# Fitting a nanobody to YhbY

The nanobody covered a patch of YhbY, a gammaproteobacterial RNA-binding protein involved in ribosome assembly, where a glycine-rich loop lay beside helices bearing acidic and small nonpolar side chains. All structures and binding outcomes here came from computation, not experiment.

Target sequence: MSLQARERRNLRRVGHHLDPVVTIGDGGVSDGVIAETNRALKDHELIKVRLPAVEREDRRALADALCAACRAELVQSIGRIVLIYRAAAEPDPNKSNVLRHQLAR

Starting nanobody: QVQLQESGGGLVQPGGSLRLSCAASGSTSSILFVGWYRQVPGKERELVATINNNGNAYFADSARGRFTISRGNAKNTVYLQMNNLKPEDTAVYYCWSLSNLGGLRSTWGQGTQVTVSS

Structure prediction before any mutation:
Amino acid sequence: MSLQARERRNLRRVGHHLDPVVTIGDGGVSDGVIAETNRALKDHELIKVRLPAVEREDRRALADALCAACRAELVQSIGRIVLIYRAAAEPDPNKSNVLRHQLAR
Amino acid sequence: QVQLQESGGGLVQPGGSLRLSCAASGSTSSILFVGWYRQVPGKERELVATINNNGNAYFADSARGRFTISRGNAKNTVYLQMNNLKPEDTAVYYCWSLSNLGGLRSTWGQGTQVTVSS
Repeated sequence: MSLQARERRNLRRVGHHLDPVVTIGDGGVSDGVIAETNRALKDHELIKVRLPAVEREDRRALADALCAACRAELVQSIGRIVLIYRAAAEPDPNKSNVLRHQLAR
Repeated sequence: QVQLQESGGGLVQPGGSLRLSCAASGSTSSILFVGWYRQVPGKERELVATINNNGNAYFADSARGRFTISRGNAKNTVYLQMNNLKPEDTAVYYCWSLSNLGGLRSTWGQGTQVTVSS
């Protein structure tokens, strides 16, 4: 699973105005967080996740763990926010942040 | 506080296998999950595998299907079994744990070198 540079740049542009919809709390990458993230990815394909206030290297480790668990691509990391992507097999044009961005253009 | 000690690294031929061990000591009941990461000089550390307290395991794409992760009977040791090793698996492998000790705390081990040489 790999995104090309152009695809990443487009996803970063699409994701710029998104608010986080998942938060990793003091339980880390728990089964509950994974389930919530999978549901959000299925619905929206591109989402922001808020990480806990830990050191940068640890935030990266948490993001990588979440992406591996959800089979998602890490698109961008800024501070405590990561933008992650997983294409849905049948994206819903009413819910997908990628499809909604294309239509609203 | 938690301390981690890796072992099991070494030199192996392509197609071979190694088992890495990560022994945790200290406040081990506070550990939320354990992960294996690796680093090639000049690059950022990257995830290989994690295992949580329920025994659920997760893998990076590069490891999926070739590596397994498990806990020992005492649950203070985590093993990374690496099969069908390739030259691109050459790296320093680090054990990492995340604990809740009145707040999230993390610990990295010292690293163990794995070299896959043709």

Numbering runs sequentially along each chain, without an antibody scheme. Every replacement was made in the binder, starting from the best design so far, called the parent.

## Design 1

With Asn52 to Tyr installed, the binder was predicted to be about equivalent to the parent, which was retained. This CDR2 position traded a hydrogen bond to target Asp31 for packing and a backbone hydrogen bond at target Val29, while binder Leu104 lost target Val54. Gains and losses apparently cancelled.

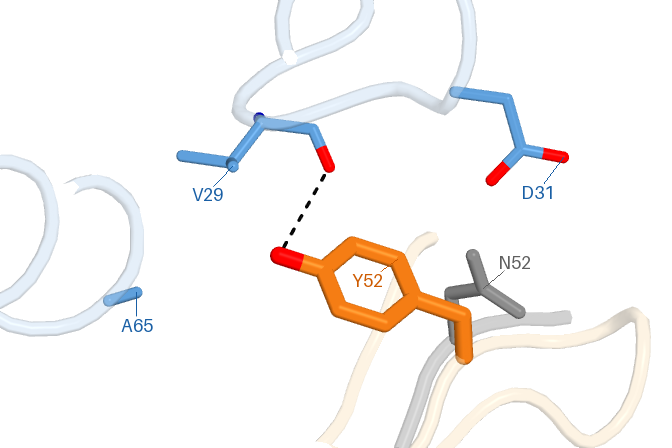
Asn52 to Tyr (old side chain gray, new orange) is shown with target Val29, Asp31 and Ala65 (blue). Here and below, any dashes link polar atoms that lie close in one sampled model; the text goes by what most predictions agree on, which may be fewer bonds.

## Design 2

In the variant with Leu101 to Gly and Leu104 to Ile, predicted binding was weaker. In the parent's CDR3, Leu104 rested on target Asp26, Pro52 and Val54, while Leu101 had no lasting partner. The variant could not be placed reliably, so contacts offered no explanation.

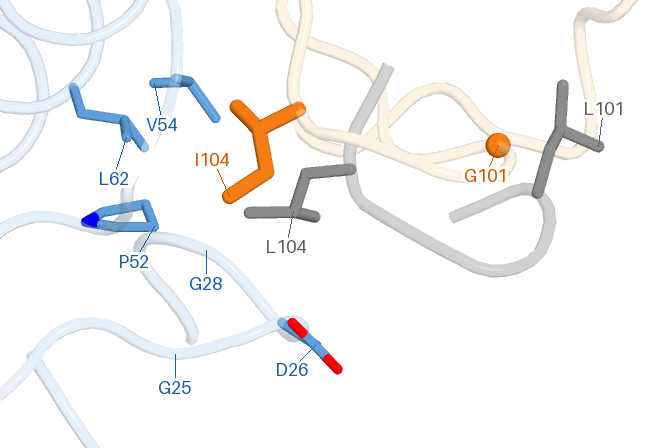
Leu104 to Ile and Leu101 to Gly appear with target Asp26, Pro52 and Val54.

## Design 3

Changing Asn56 to Lys, Leu104 to Ile and Arg105 to Lys compromised predicted affinity. Asn56 in CDR2 had hydrogen-bonded to target Asp31, whereas Arg105 had no regular contact. Lysine may have been too long to preserve that bond, but no dependable complex emerged.

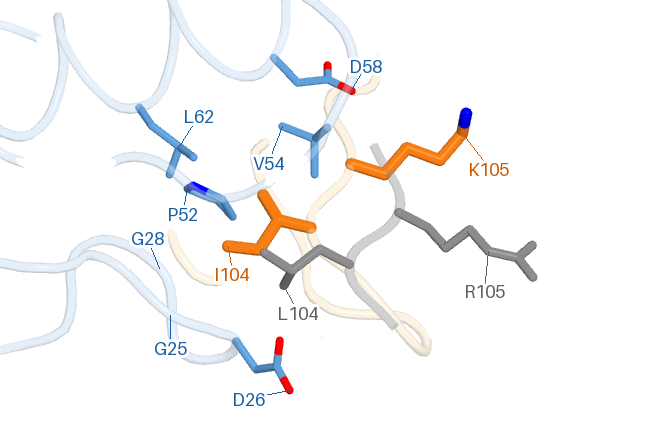
Leu104 to Ile and Arg105 to Lys appear with target Asp26, Val54 and Asp58.

## Design 4

If Asn52 to Pro, Tyr58 to Trp and Phe59 to Trp were made, binding would be expected to suffer severely. In the parent's CDR2, Tyr58 lay against target Ile34 and Ala69, and Phe59 grazed target Ala68. The new arrangement was uncertain, though proline could not have donated Asn52's hydrogen bond to target Asp31.

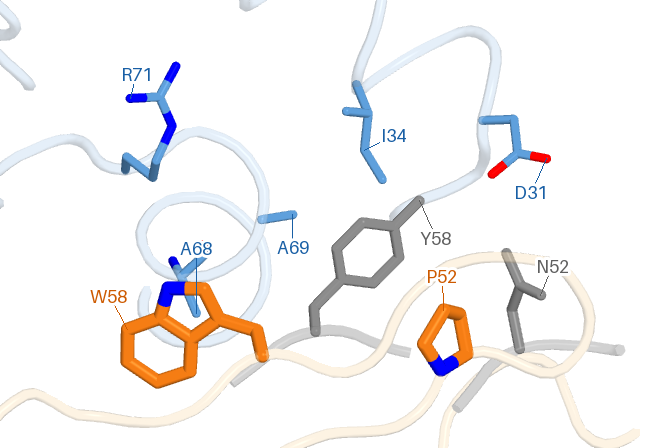
Tyr58 to Trp and Asn52 to Pro appear with target Asp31, Ile34 and Ala69.

## Design 5

What Trp96 to Lys did was sharply reduce predicted binding. This CDR3 tryptophan had hydrogen-bonded to target Asp58 and covered target Ala61 and Leu62. Lysine gave no credible placement, suggesting that a complementary charge could not substitute for the broad ring.

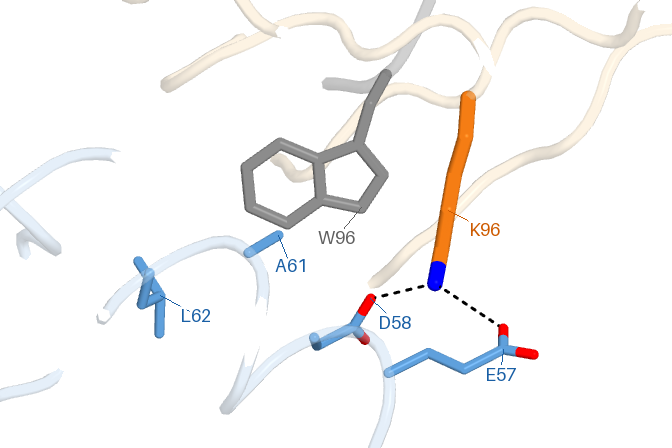
Trp96 to Lys appears with target Asp58, Ala61 and Leu62.

## Design 6

With Phe33 to Glu installed, the binder was predicted to be superior and became the parent. In CDR1, phenylalanine had pressed against target Val29 and Leu62, whereas glutamate only brushed target Val29 and Ala65. Binder Trp96 also lost target Asp58, and binder Leu104 lost target Val54. These contacts did not explain the gain.

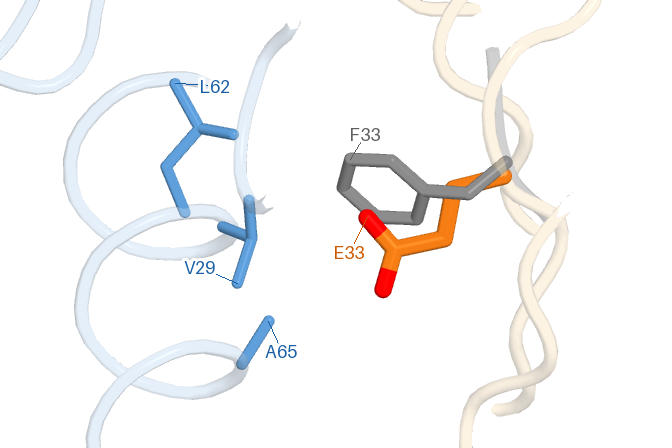
Phe33 to Glu appears with target Val29, Leu62 and Ala65.

## Design 7

In the variant with Glu33 to Phe, Asn52 to Ile and Leu104 to Ile, modelled binding was weaker. Phe33 met target Gly28 and Val29, and Ile104 added target Val54, but nonpolar Ile52 could not hydrogen-bond to target Asp31. That loss, the reversal at position 33, or both may have outweighed the added packing.

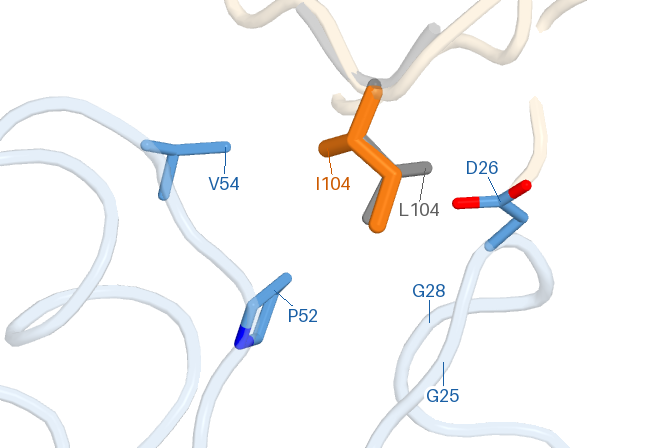
Leu104 to Ile appears with target Asp26, Pro52 and Val54.

## Design 8

Changing Asn52 to Lys, Asn54 to Tyr and Leu104 to Thr badly compromised predicted affinity, leaving no trustworthy complex. Both asparagines had hydrogen-bonded to target Asp31, and longer side chains plausibly fitted poorly there. Threonine also offered less nonpolar surface for target Pro52.

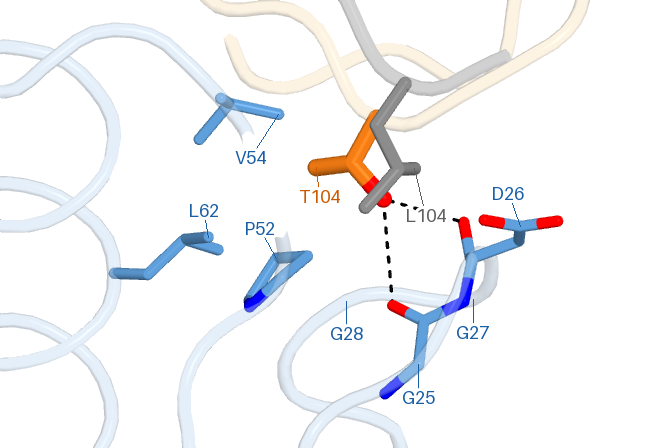
Leu104 to Thr appears with target Asp26, Pro52 and Val54.

## Design 9

If Tyr58 to Asn and Asn100 to Ser were made, binding would be expected to weaken. Asn58 touched target Ala68 and Ala69 but no longer reached target Ile34. Position 100 skimmed target Asp26 either way, making the missing ring the likelier cause.

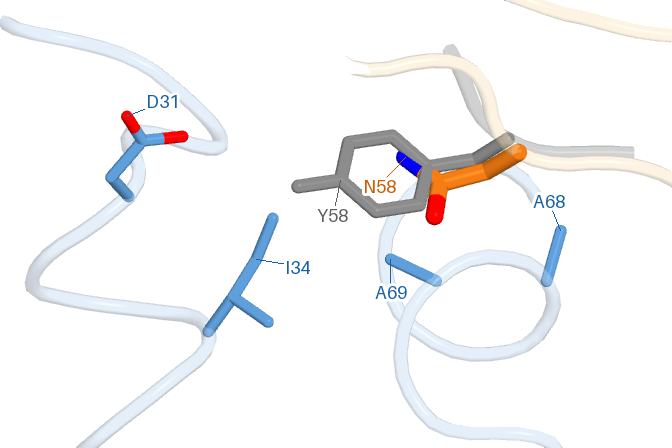
Tyr58 to Asn appears with target Ile34, Ala68 and Ala69.

## Design 10

What Ser106 to Arg did was greatly reduce computed binding. The small CDR3 serine had nestled against target Asp58 and hydrogen-bonded to it. Arginine yielded no reliable arrangement, perhaps because it lacked room despite its favorable charge.

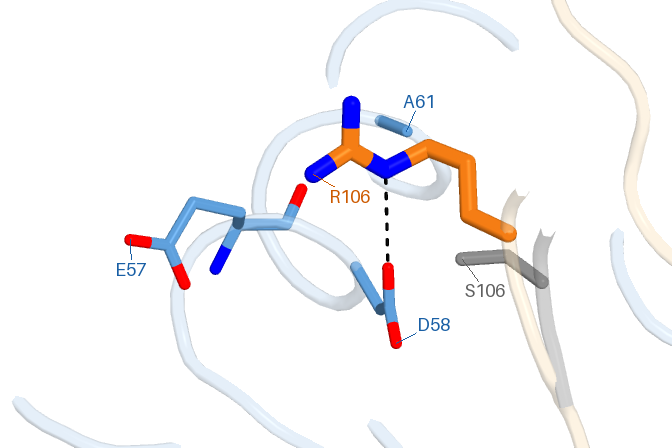
Ser106 to Arg appears with target Glu57, Asp58 and Ala61.

## Design 11

With Tyr58 to Met and Leu104 to Val installed, the binder was predicted to be far inferior. Met58 kept target Ala69 but lost target Ile34, and Val104 exchanged target Pro52 for Val54. A new hydrogen bond from binder Glu33 to the target's Val29 backbone apparently could not compensate.

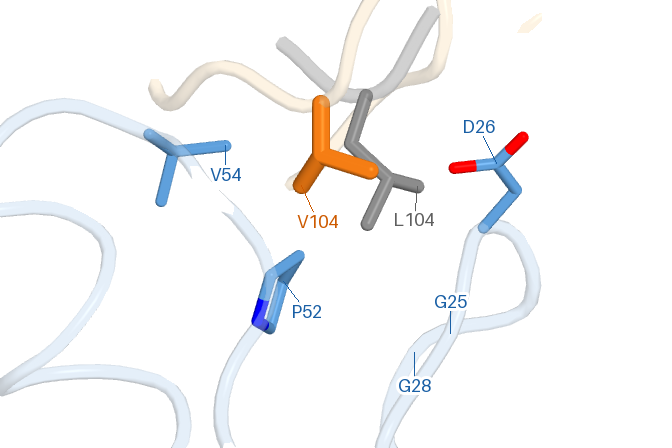
Leu104 to Val appears with target Asp26, Pro52 and Val54.

## Design 12

In the Phe59 to Val variant, predicted binding was much weaker and the binder's placement uncertain. Phe59's glancing contact with target Ala68 hardly explained this. The ring may instead have supported the nanobody's own structure.

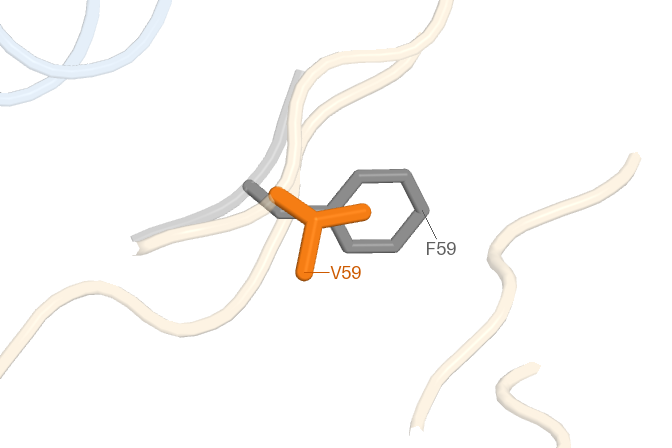
Phe59 to Val is shown, with no target residue near enough to draw.

## Design 13

The Leu104 to Phe replacement lowered predicted affinity. The ring kept target Asp26 and Pro52 and added target Gly25, Gly28 and Val54. Wider contact did not mean a better fit, possibly because the ring crowded the target loop.

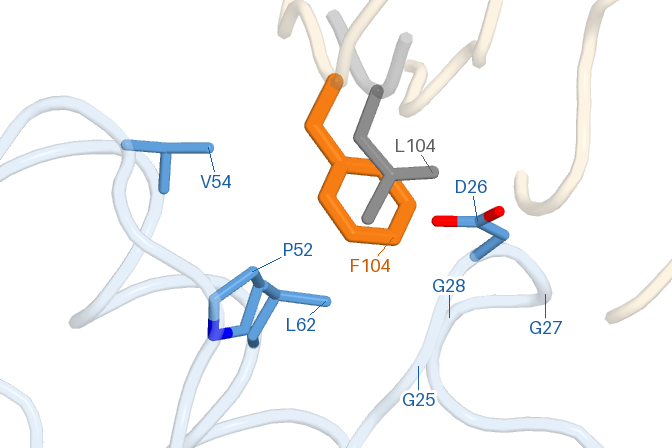
Leu104 to Phe appears with target Gly25, Asp26, Gly28, Pro52 and Val54.

## Design 14

If Leu101 to Gly and Leu104 to Ile were made in this parent, binding would be expected to improve, and both were carried forward. Ile104 added target Val54, binder Tyr58 gained target Ala68, and position 101 still had no stable partner. The same pair had fared worse alongside Phe33 in design 2, so its effect seemed to depend on position 33.

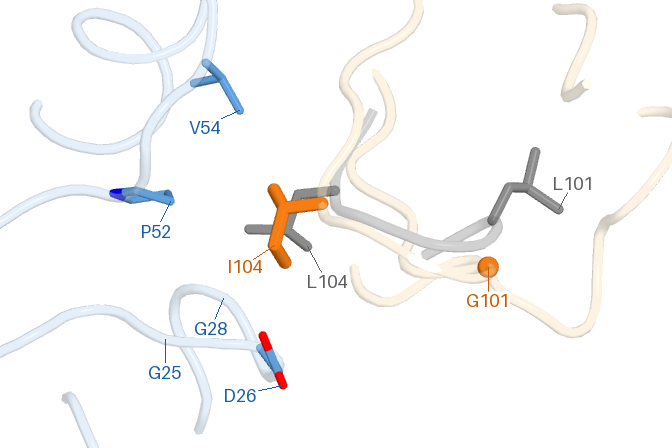
Leu104 to Ile and Leu101 to Gly appear with target Asp26, Pro52 and Val54.

## Design 15

What Leu98 to Trp did was boost predicted binding, giving a new parent. This CDR3 leucine had touched only target Leu62. Tryptophan also reached target Gly28, Pro52 and Val54 and hydrogen-bonded to the target's Asp26 backbone, probably filling the space better. Binder Arg105 gained a salt bridge to target Asp26, while binder Asn100 lost its hydrogen bond to that residue's backbone and Ile104 left target Asp26 and Val54.

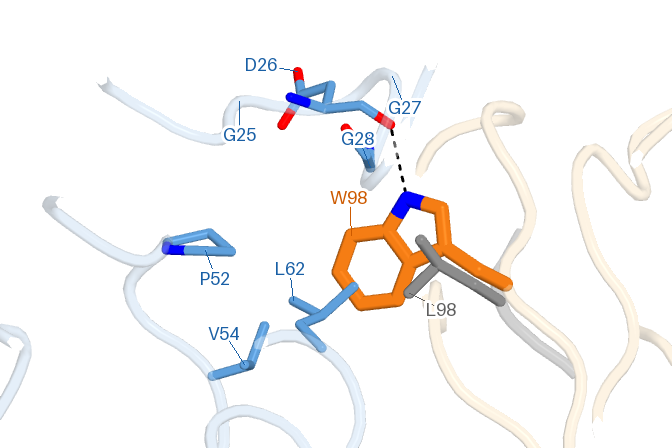
Leu98 to Trp appears with target Asp26, Gly28, Pro52, Val54 and Leu62.

## Design 16

With Asn53 to Asp, Trp98 to Leu and Gly101 to Leu installed, the binder was predicted to be far inferior. Leu98 reached only target Leu62 and the Arg105 salt bridge vanished, although Ile104 regained its packing. Positions 53 and 101 made no persistent contacts, so losing the tryptophan was a likely cause, though added negative charge facing an acidic patch could have contributed.

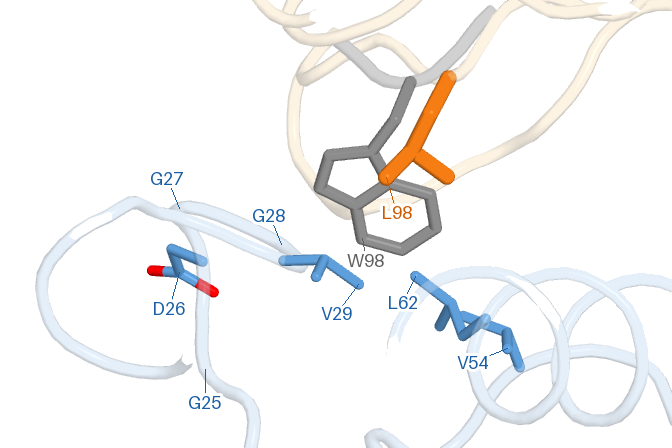
Trp98 to Leu appears with target Asp26, Gly28, Val54 and Leu62.

## Design 17

Changing Glu33 to Asp, Thr50 to Ile and Ser99 to Ile boosted predicted affinity, and all were kept. The shorter Asp33 settled against target Val29 with a hydrogen bond to its backbone. Nonpolar Ile50 firmed up a faint contact with target Ala65, while Ile99 had no consistent partner. Binder Asn52 gained a hydrogen bond to the target's Val29 backbone, and Asn54 shifted its bond to the backbone of target Asp31. No single replacement could be credited.

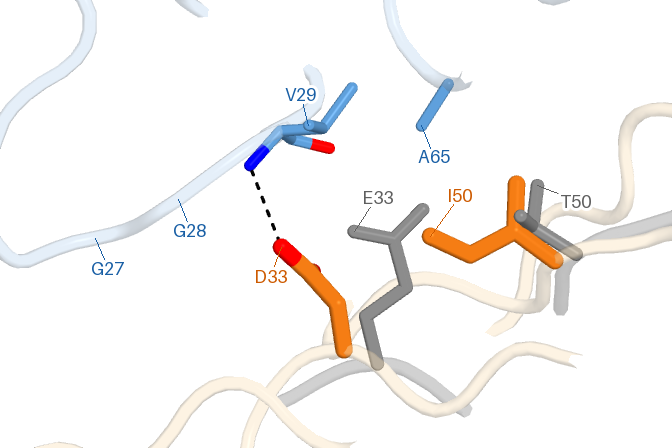
Glu33 to Asp and Thr50 to Ile appear with target Val29 and Ala65.

## What the target wants

Design 17 was the best overall, predicted to bind far better than the start, with a confidently modelled interface. It carried Phe33 to Asp, Thr50 to Ile, Leu98 to Trp, Ser99 to Ile, Leu101 to Gly and Leu104 to Ile.

Final nanobody: QVQLQESGGGLVQPGGSLRLSCAASGSTSSILDVGWYRQVPGKERELVAIINNNGNAYFADSARGRFTISRGNAKNTVYLQMNNLKPEDTAVYYCWSWINGGGIRSTWGQGTQVTVSS

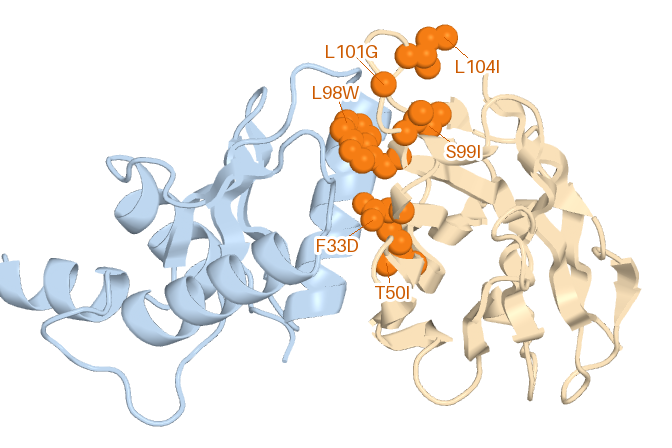
The final complex shows the target in pale blue, the binder in pale orange and the changed side chains as orange spheres.

The predictions favored compact hydrogen-bonding groups at the target's helical aspartates: binder Asn52, Asn54 and Asn56 around Asp31, and binder Ser106 against Asp58. They favored aromatic rings over its nonpolar patches, with binder Tyr58 on Ile34 and Ala69, binder Trp96 on Ala61 and Leu62, and binder Trp98 spanning from the Asp26 loop to Leu62. They also preferred an acidic residue to phenylalanine at binder position 33, with Ile50, Gly101 and Ile104 supported only in combinations.

The predictions argued against lysine at binder position 96 or arginine at 106, despite the acidic surface, and against phenylalanine at 104. Designs that gave up the rings at binder positions 58 or 59 were also predicted to bind less well, even though Phe59 scarcely met the target.